An antibody Fv against a bacterial helix-turn-helix protein

Target, a helix-turn-helix protein from Eubacteriales (possibly one domain of a longer chain): MQHRTGKWNERIRILRKQSKYSQKEVAGLLKISQRTYSDYETGRLRIPLERLILLARHYDCCMDYISGAGNVHKSFPQF

Starting antibody Fv, heavy chain then light chain: VH: DVKLQESGGGSVKLGGSLKLSCVVSGFTVSDYAMSWVRQTPEKRLELVAVISWSGGNTYYPDNVKGRFTISRDNAENTLYLQMSSLKSEDTALYYCAREYLLHSGMAYWGQGTSVTVSS VL: DIQLTQSPASLAVSLGQRATISCRASQSVDLGEIGLLHWYQHKPGQPPKLLIKYADMLASGVPARFSGSGSGTDFTLNIHPVEEEDTATYYCQHEYRYPFTFGGGTKLEIK

In silico complex, binder last:
Amino acid sequence: MQHRTGKWNERIRILRKQSKYSQKEVAGLLKISQRTYSDYETGRLRIPLERLILLARHYDCCMDYISGAGNVHKSFPQF
Amino acid sequence: DVKLQESGGGSVKLGGSLKLSCVVSGFTVSDYAMSWVRQTPEKRLELVAVISWSGGNTYYPDNVKGRFTISRDNAENTLYLQMSSLKSEDTALYYCAREYLLHSGMAYWGQGTSVTVSS
Amino acid sequence: DIQLTQSPASLAVSLGQRATISCRASQSVDLGEIGLLHWYQHKPGQPPKLLIKYADMLASGVPARFSGSGSGTDFTLNIHPVEEEDTATYYCQHEYRYPFTFGGGTKLEIK
């Protein structure tokens, strides 16, 4: 499955903007360059699963929503 | 200007019950995961309850599970901890804290409310 | 449960010198190569204050003389130079999985 604008890249952008973070701040959290993070949000680069999990935990957001598999925004499940 | 203020602590006998409150301002209580953390007389810090932002998930460590209930009232912007079947080891200073979100770690804590369980 | 063991239990440091506090986890607390370990300062009569998040990220408003390092199971808090207001107990805490446990604390005193 190939989604150049896939829901996960749009979802991480929306969650970042809602939380009023810059791309630089989120890149810092992930310990990556701002350019790499920007490429995640545009869908130019696929985000590694563990980084997506970290963002989901950070935003307290279930994997179904942040990945684009579902449309219901629930908390990250108990871990 | 985020503020958390606990209340409802006091002395209670073994097996008794007590309800703690935490009134928050500067944020909406239902926008974040919220926690209760206690400091024992030995100065140890222990997480005792968590409620997710949605309210759909709660967590309790085994030593309080079944005895403590975390809840919130969105209209009053208030977090609660209902404690029952209290034991001497529940004697502590109880803090409410805002759990992890974008800024990770417990960045906001109240001043604490003291609970003493006596025979 | 993940246990966090801090060392030393207490230390006394001369003003202007370096304080080094260690935290060891019973298993790795890394996710995606990011240590999910935080440091708090707790002074009597005040709530705990977050100093370091994610092992090495300085929390907002915390002076640069505080720093954190480490990964996996071994983490360090450094204070350099130590100032009089740094008299406190310092706790590490992980948020890798529930329960989010704290270390036993390290009491820092200024000589």

Residues are numbered sequentially along each chain, not by an antibody scheme. Every structure described is a model, and every effect on binding was calculated rather than measured.

The site combined a greasy helical patch (target L29, L30, I53 and L54) with charged neighbors (K31, E50, R51, R57 and D60), a polar and aromatic stretch (S19, Y21, H58 and Y59) and the tail from S75 to F79. In the starting model, heavy-chain S52 and W53 met target D60 and S75, while heavy-chain L101 and L102 lay against Y21, H58 and Y59. Light-chain L31, I34 and M57 covered the greasy patch, light-chain D56 paired with K31, and light-chain R97, Y98 and F100 met the tail.

1. Once heavy-chain S52→R and light-chain E95→I were introduced, the mutant became a tighter binder, by prediction. S52 had only a hydrogen bond to target S75. R52 kept that bond, added a salt bridge with D60 and reached the backbone of F76. At light-chain 95, the hydrogen bond to R57 came from the binder's own backbone and survived the edit. The positive charge opposite D60 probably helped, though the edits were not separated. Both were carried forward into the new parent.

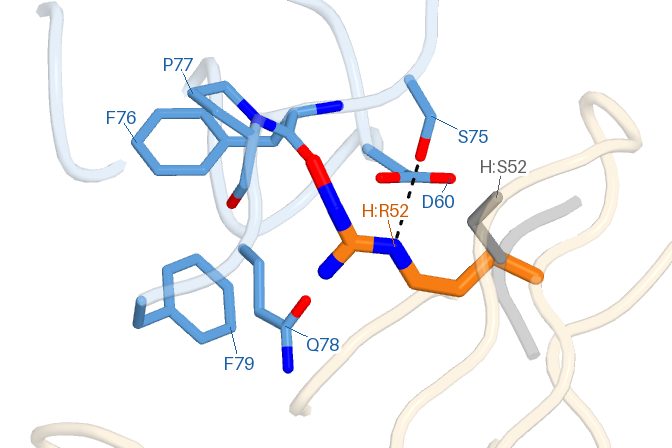
Close-up of heavy-chain S52→R with target D60, S75, F76, P77, Q78 and F79; the old side chain is gray, the new one orange and the target's residues blue. Only one of the repeated predictions is pictured each time, with dashes for its possible hydrogen bonds; only those that persist from model to model count as bonds in the text.

2. As a result of heavy-chain R52→I, light-chain I95→V and light-chain Y98→W, predicted affinity toward the target was lost. I52 still lay against target D60 but had neither the salt bridge nor the hydrogen bonds of R52. V95 kept its backbone bond to R57, while W98 made only slight contact with Q78 and F79, where Y98 had packed on Q78 and bonded to F79 through its backbone. An uncharged side chain facing D60 is a likely part of the cost. The parent was unchanged.

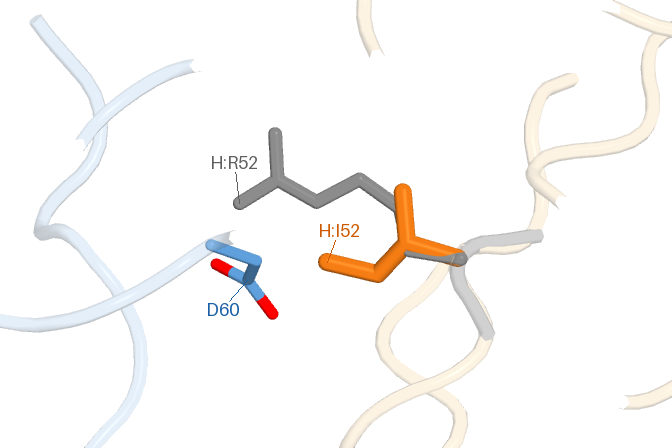
Close-up of heavy-chain R52→I with target D60, the old binder laid onto the new pose.

3. The light-chain I34→F and Y96→G edits, made together, were predicted to be neutral for binding. F34 kept I34's contacts with target L30, K31 and L54 and extended to E50 and R51. G96 retained the hydrogen bond to R57, as expected of a bond made by the binder's backbone. Elsewhere, heavy-chain R52 lost its bond to the backbone of F76, which may have offset the wider contact of F34. Neither edit was kept.

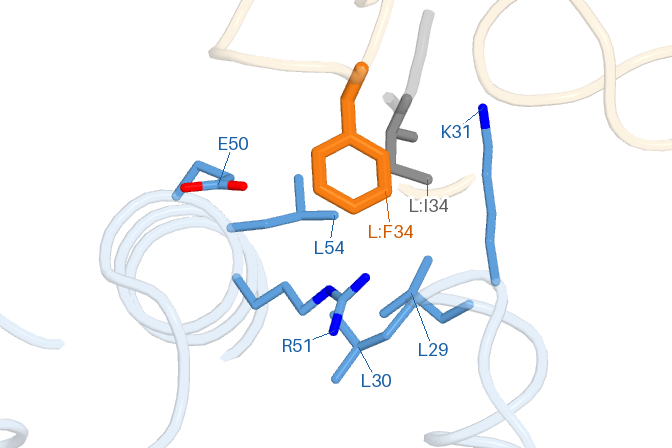
Close-up of light-chain I34→F with target L29, L30, K31, E50, R51 and L54.

4. The mutant bearing heavy-chain W53→R and T58→Q was modelled to engage the target more tightly than the parent did. The contacts did not explain this. W53 had hydrogen-bonded to target D60 and packed on D60 and H73, whereas R53 only grazed S19. T58 had touched Q78 lightly, and Q58 had no steady contact. Nearby, heavy-chain R52 now packed on D60 and heavy-chain L102 on H58. Both edits joined the parent.

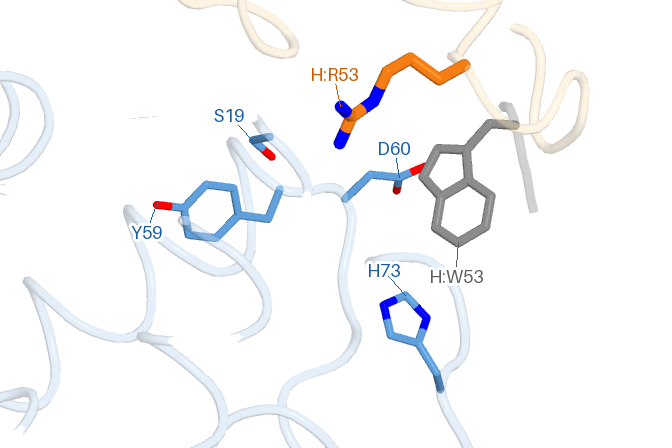
Close-up of heavy-chain W53→R with target S19, Y59, D60 and H73.

5. Computationally, the mutant carrying heavy-chain Y100→H and L102→I bound unfavorably compared with the parent. H100 still packed on target Y21 and gained a hydrogen bond to the backbone of S19. I102 kept its packing on D60 but lost L102's backbone hydrogen bonds to H58 and its packing on H58 and F79. Those losses probably outweighed the new bond, although the edits were tested only as a pair. The parent stood.

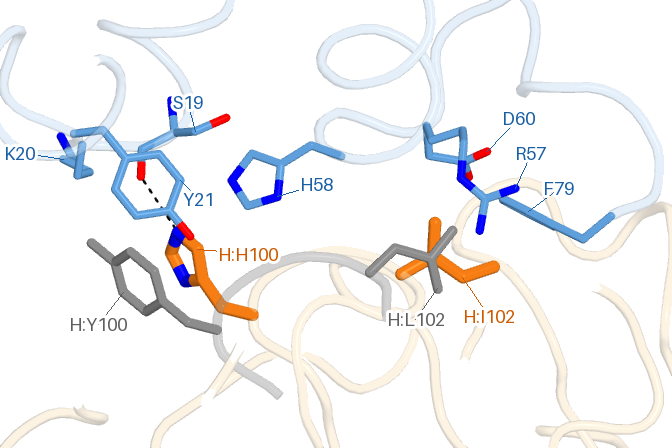
Close-up of heavy-chain Y100→H and L102→I with target S19, K20, Y21, R57, H58, D60 and F79.

6. With heavy-chain L101→F and L102→G, predicted binding worsened. L101 had packed on target Y21, H58 and Y59; F101 turned to S19 and Y59 instead. L102 had held H58 through backbone hydrogen bonds and packed on H58, D60 and F79, and G102 had no steady contact at all. Glycine has no side chain to pack with, a plausible share of the loss. Both edits were dropped.

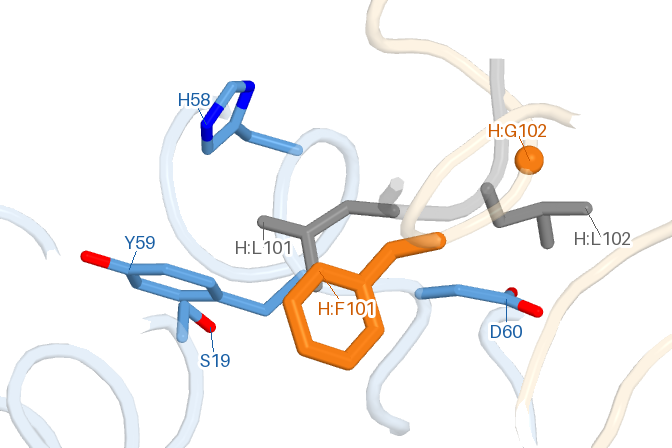
Close-up of heavy-chain L101→F and L102→G with target S19, H58, Y59 and D60, the old binder laid onto the new pose.

7. Once heavy-chain E99→D, light-chain I34→F and light-chain M57→L were introduced, the mutant became a tighter binder in the computed ranking. Residue 99 had no steady target contact before or after. F34 again covered target L30, K31 and L54, this time adding R51. L57 kept M57's packing on L29 and K31 but gave up G28. The larger aromatic ring at light-chain 34 may have contributed, but the same edit had been neutral alongside Y96→G, so the credit stays shared. All three edits passed into the parent.

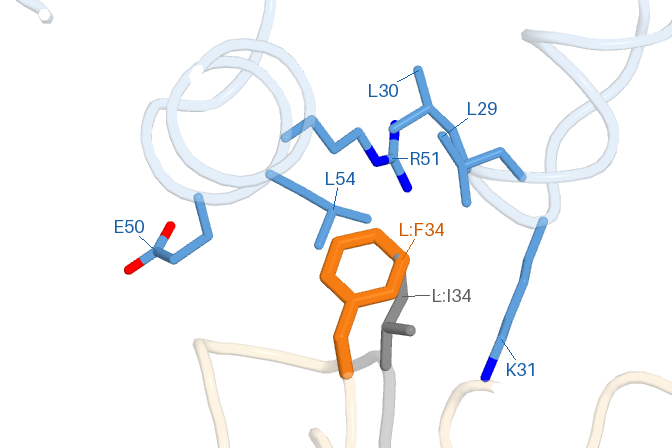
Close-up of light-chain I34→F with target L29, L30, K31, E50, R51 and L54.

8. As a result of heavy-chain N57→R and light-chain G32→Y, predicted affinity toward the target was lost. N57 had hydrogen-bonded to target S75, while R57 of the heavy chain only brushed S75 and Q78. Y32 packed on E50 and I53, where G32 had barely reached E50. Yet light-chain L31 lost its packing on I53, and heavy-chain S104 lost its bond to H58. The bulkier side chains may have disturbed neighboring contacts. The parent was retained.

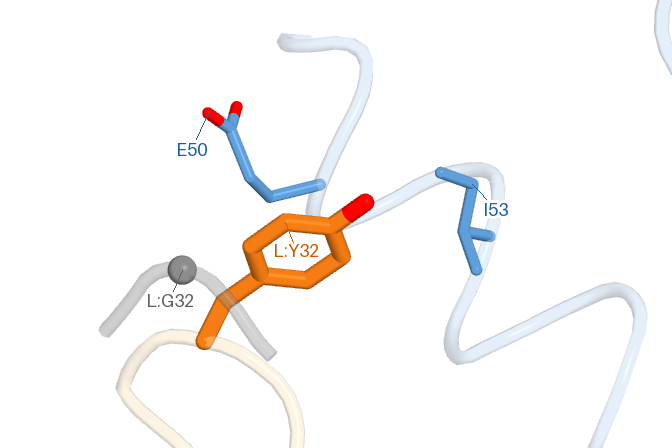
Close-up of light-chain G32→Y with target E50 and I53.

9. The light-chain G32→S and D56→Q edits were predicted to hurt binding. S32 packed on target E50, a modest addition. D56 had formed a salt bridge with K31; Q56 packed on that lysine but, being neutral, could not replace the charge pairing. This is the likeliest reason for the loss, though light-chain L57 also stopped packing on K31. Neither edit went forward.

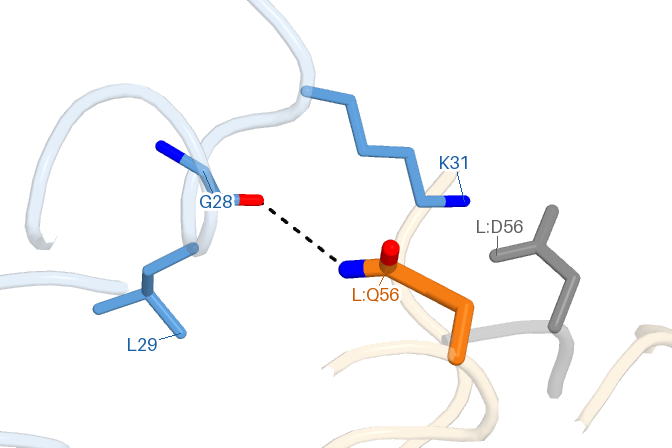
Close-up of light-chain D56→Q with target G28, L29 and K31.

10. The mutant bearing heavy-chain R52→P and light-chain Y96→F was modelled to engage the target less tightly than the parent did. P52 packed on target D60 but lost R52's salt bridge with it and the hydrogen bond to the backbone of F76. F96 kept the backbone bond to R57. As with isoleucine at heavy-chain 52, the missing positive charge probably mattered. R52 and Y96 remained in the parent.

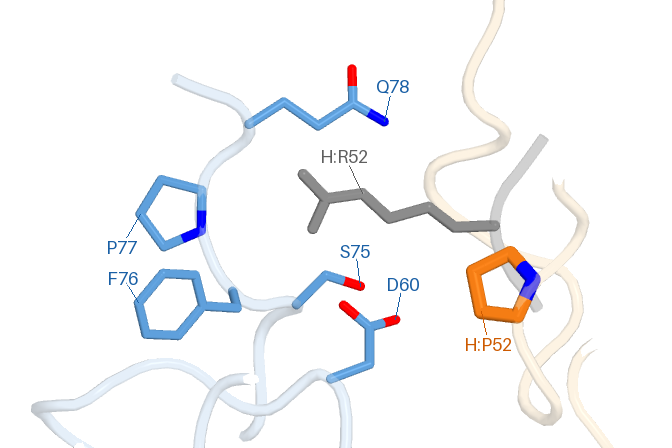
Close-up of heavy-chain R52→P with target D60, S75, F76, P77 and Q78.

11. Computationally, the mutant carrying heavy-chain L102→I and light-chain L31→Q bound unfavorably compared with the parent. L102 had touched target H58 only lightly in this parent, and I102 touched D60 just as lightly. Q31 gained hydrogen bonds to E50 and R57 and still packed on I53, but lost L31's packing on L54. A polar side chain was probably a poorer match for that greasy surface. The parent kept both leucines.

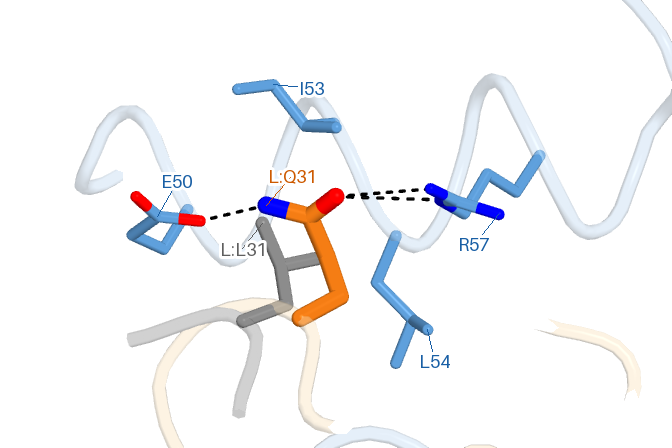
Close-up of light-chain L31→Q with target E50, I53, L54 and R57.

12. With light-chain L57→D and Y98→E, predicted binding worsened. L57 had packed on target L29 and K31, whereas D57 had no steady contact, even with the lysine. Y98 had lightly touched Q78 and F79, and E98 touched only F79. Replacing greasy and aromatic groups with acids likely weakened the fit to L29 and F79. The parent did not change.

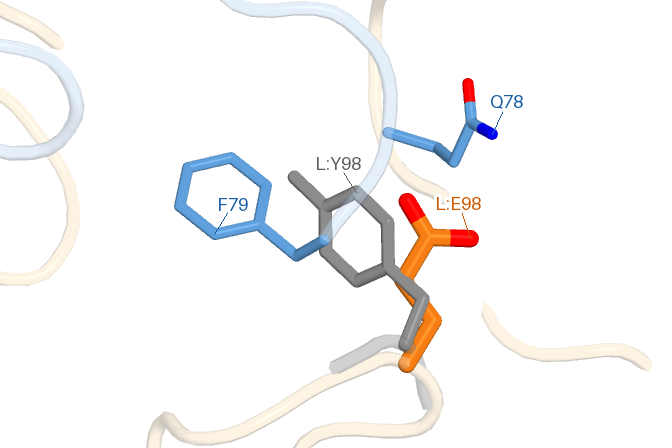
Close-up of light-chain Y98→E with target Q78 and F79.

13. Once heavy-chain Y59→L, heavy-chain S104→R and light-chain L57→F were introduced, the mutant became a much weaker binder, by prediction. Heavy-chain 59 had no steady contact either way. S104 had hydrogen-bonded to target H58, and R104 found no steady partner. F57 moved from L29 and K31 to G28. The far larger arginine may have fitted poorly, but the listed contacts do not account for so large a drop. None of the edits was adopted.

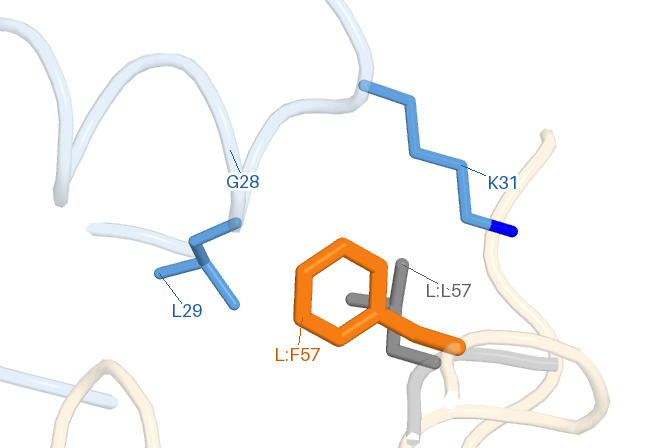
Close-up of light-chain L57→F with target G28, L29 and K31.

14. As a result of heavy-chain L101→D and light-chain F34→M, predicted affinity toward the target was lost. L101 had packed on target Y21, while D101 barely met H58. M34 held K31 and L54 but let go of L30 and R51, both covered by F34. A charged group in place of leucine and the loss of an aromatic ring could each have contributed. The parent again stayed in place.

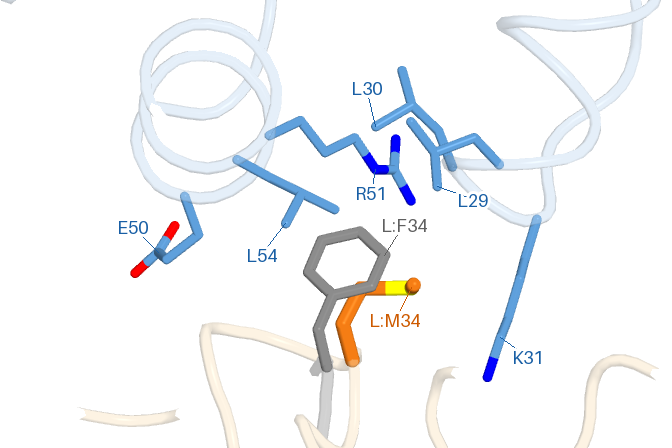
Close-up of light-chain F34→M with target L29, L30, K31, E50, R51 and L54.

15. The heavy-chain L102→F, light-chain L31→V and light-chain L57→E edits were predicted to hurt binding badly. F102 actually gained packing and a backbone-to-backbone hydrogen bond at target H58. V31, however, only skimmed E50, I53 and R57, and E57 only skimmed G28 and L29. The smaller valine and the acidic glutamate probably cost greasy contact that the gain at H58 did not repay. The parent from mutant 7 therefore stood as the overall best.

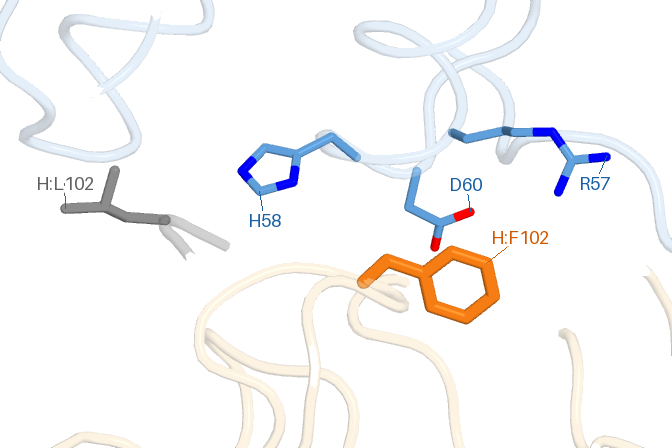
Close-up of heavy-chain L102→F with target R57, H58 and D60, the old binder laid onto the new pose.

That design carried heavy-chain S52→R, W53→R, T58→Q and E99→D, and light-chain I34→F, M57→L and E95→I. It was predicted to be far better than the starting Fv, with moderate confidence in its modelled interface.

Final design, heavy chain then light chain: VH: DVKLQESGGGSVKLGGSLKLSCVVSGFTVSDYAMSWVRQTPEKRLELVAVIRRSGGNQYYPDNVKGRFTISRDNAENTLYLQMSSLKSEDTALYYCARDYLLHSGMAYWGQGTSVTVSS VL: DIQLTQSPASLAVSLGQRATISCRASQSVDLGEFGLLHWYQHKPGQPPKLLIKYADLLASGVPARFSGSGSGTDFTLNIHPVEEEDTATYYCQHIYRYPFTFGGGTKLEIK

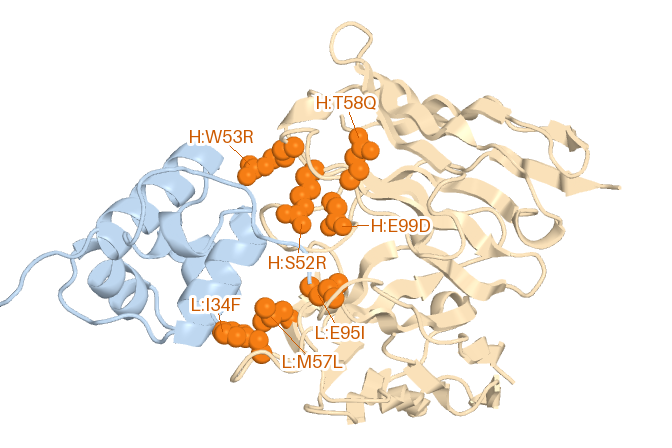
The whole final complex, with the target pale blue, the binder pale orange and the side chains that differ from the start shown as orange spheres.

What this target wants from a binder, as far as the predictions go, is charge at two points and greasy cover between them. They favored arginine at heavy-chain 52, facing target D60; isoleucine and proline there both accompanied losses. They favored keeping an aspartate at light-chain 56 for target K31.

Over the helical patch, they favored leucine at light-chain 31, phenylalanine at 34 and leucine at 57. Glutamine or valine at 31, methionine at 34, and acids or phenylalanine at 57 all appeared in weaker mutants. On the heavy chain, leucines at 101 and 102 near target Y21 and H58 were best left alone, as were N57, which bonded to S75, and S104, which bonded to H58. At light-chain 95 and 96, the contact with target R57 came from the backbone and outlasted every side-chain swap, so those positions looked more open to change.

Two doubts remain. Every mutant combined edits, so no position was tested alone, and the benefit that came with arginine at heavy-chain 53 was never explained by its contacts. The predictions advise against removing charge opposite D60 or K31, placing polar or acidic groups over the greasy patch, and trusting a new contact without checking what its neighbors lost.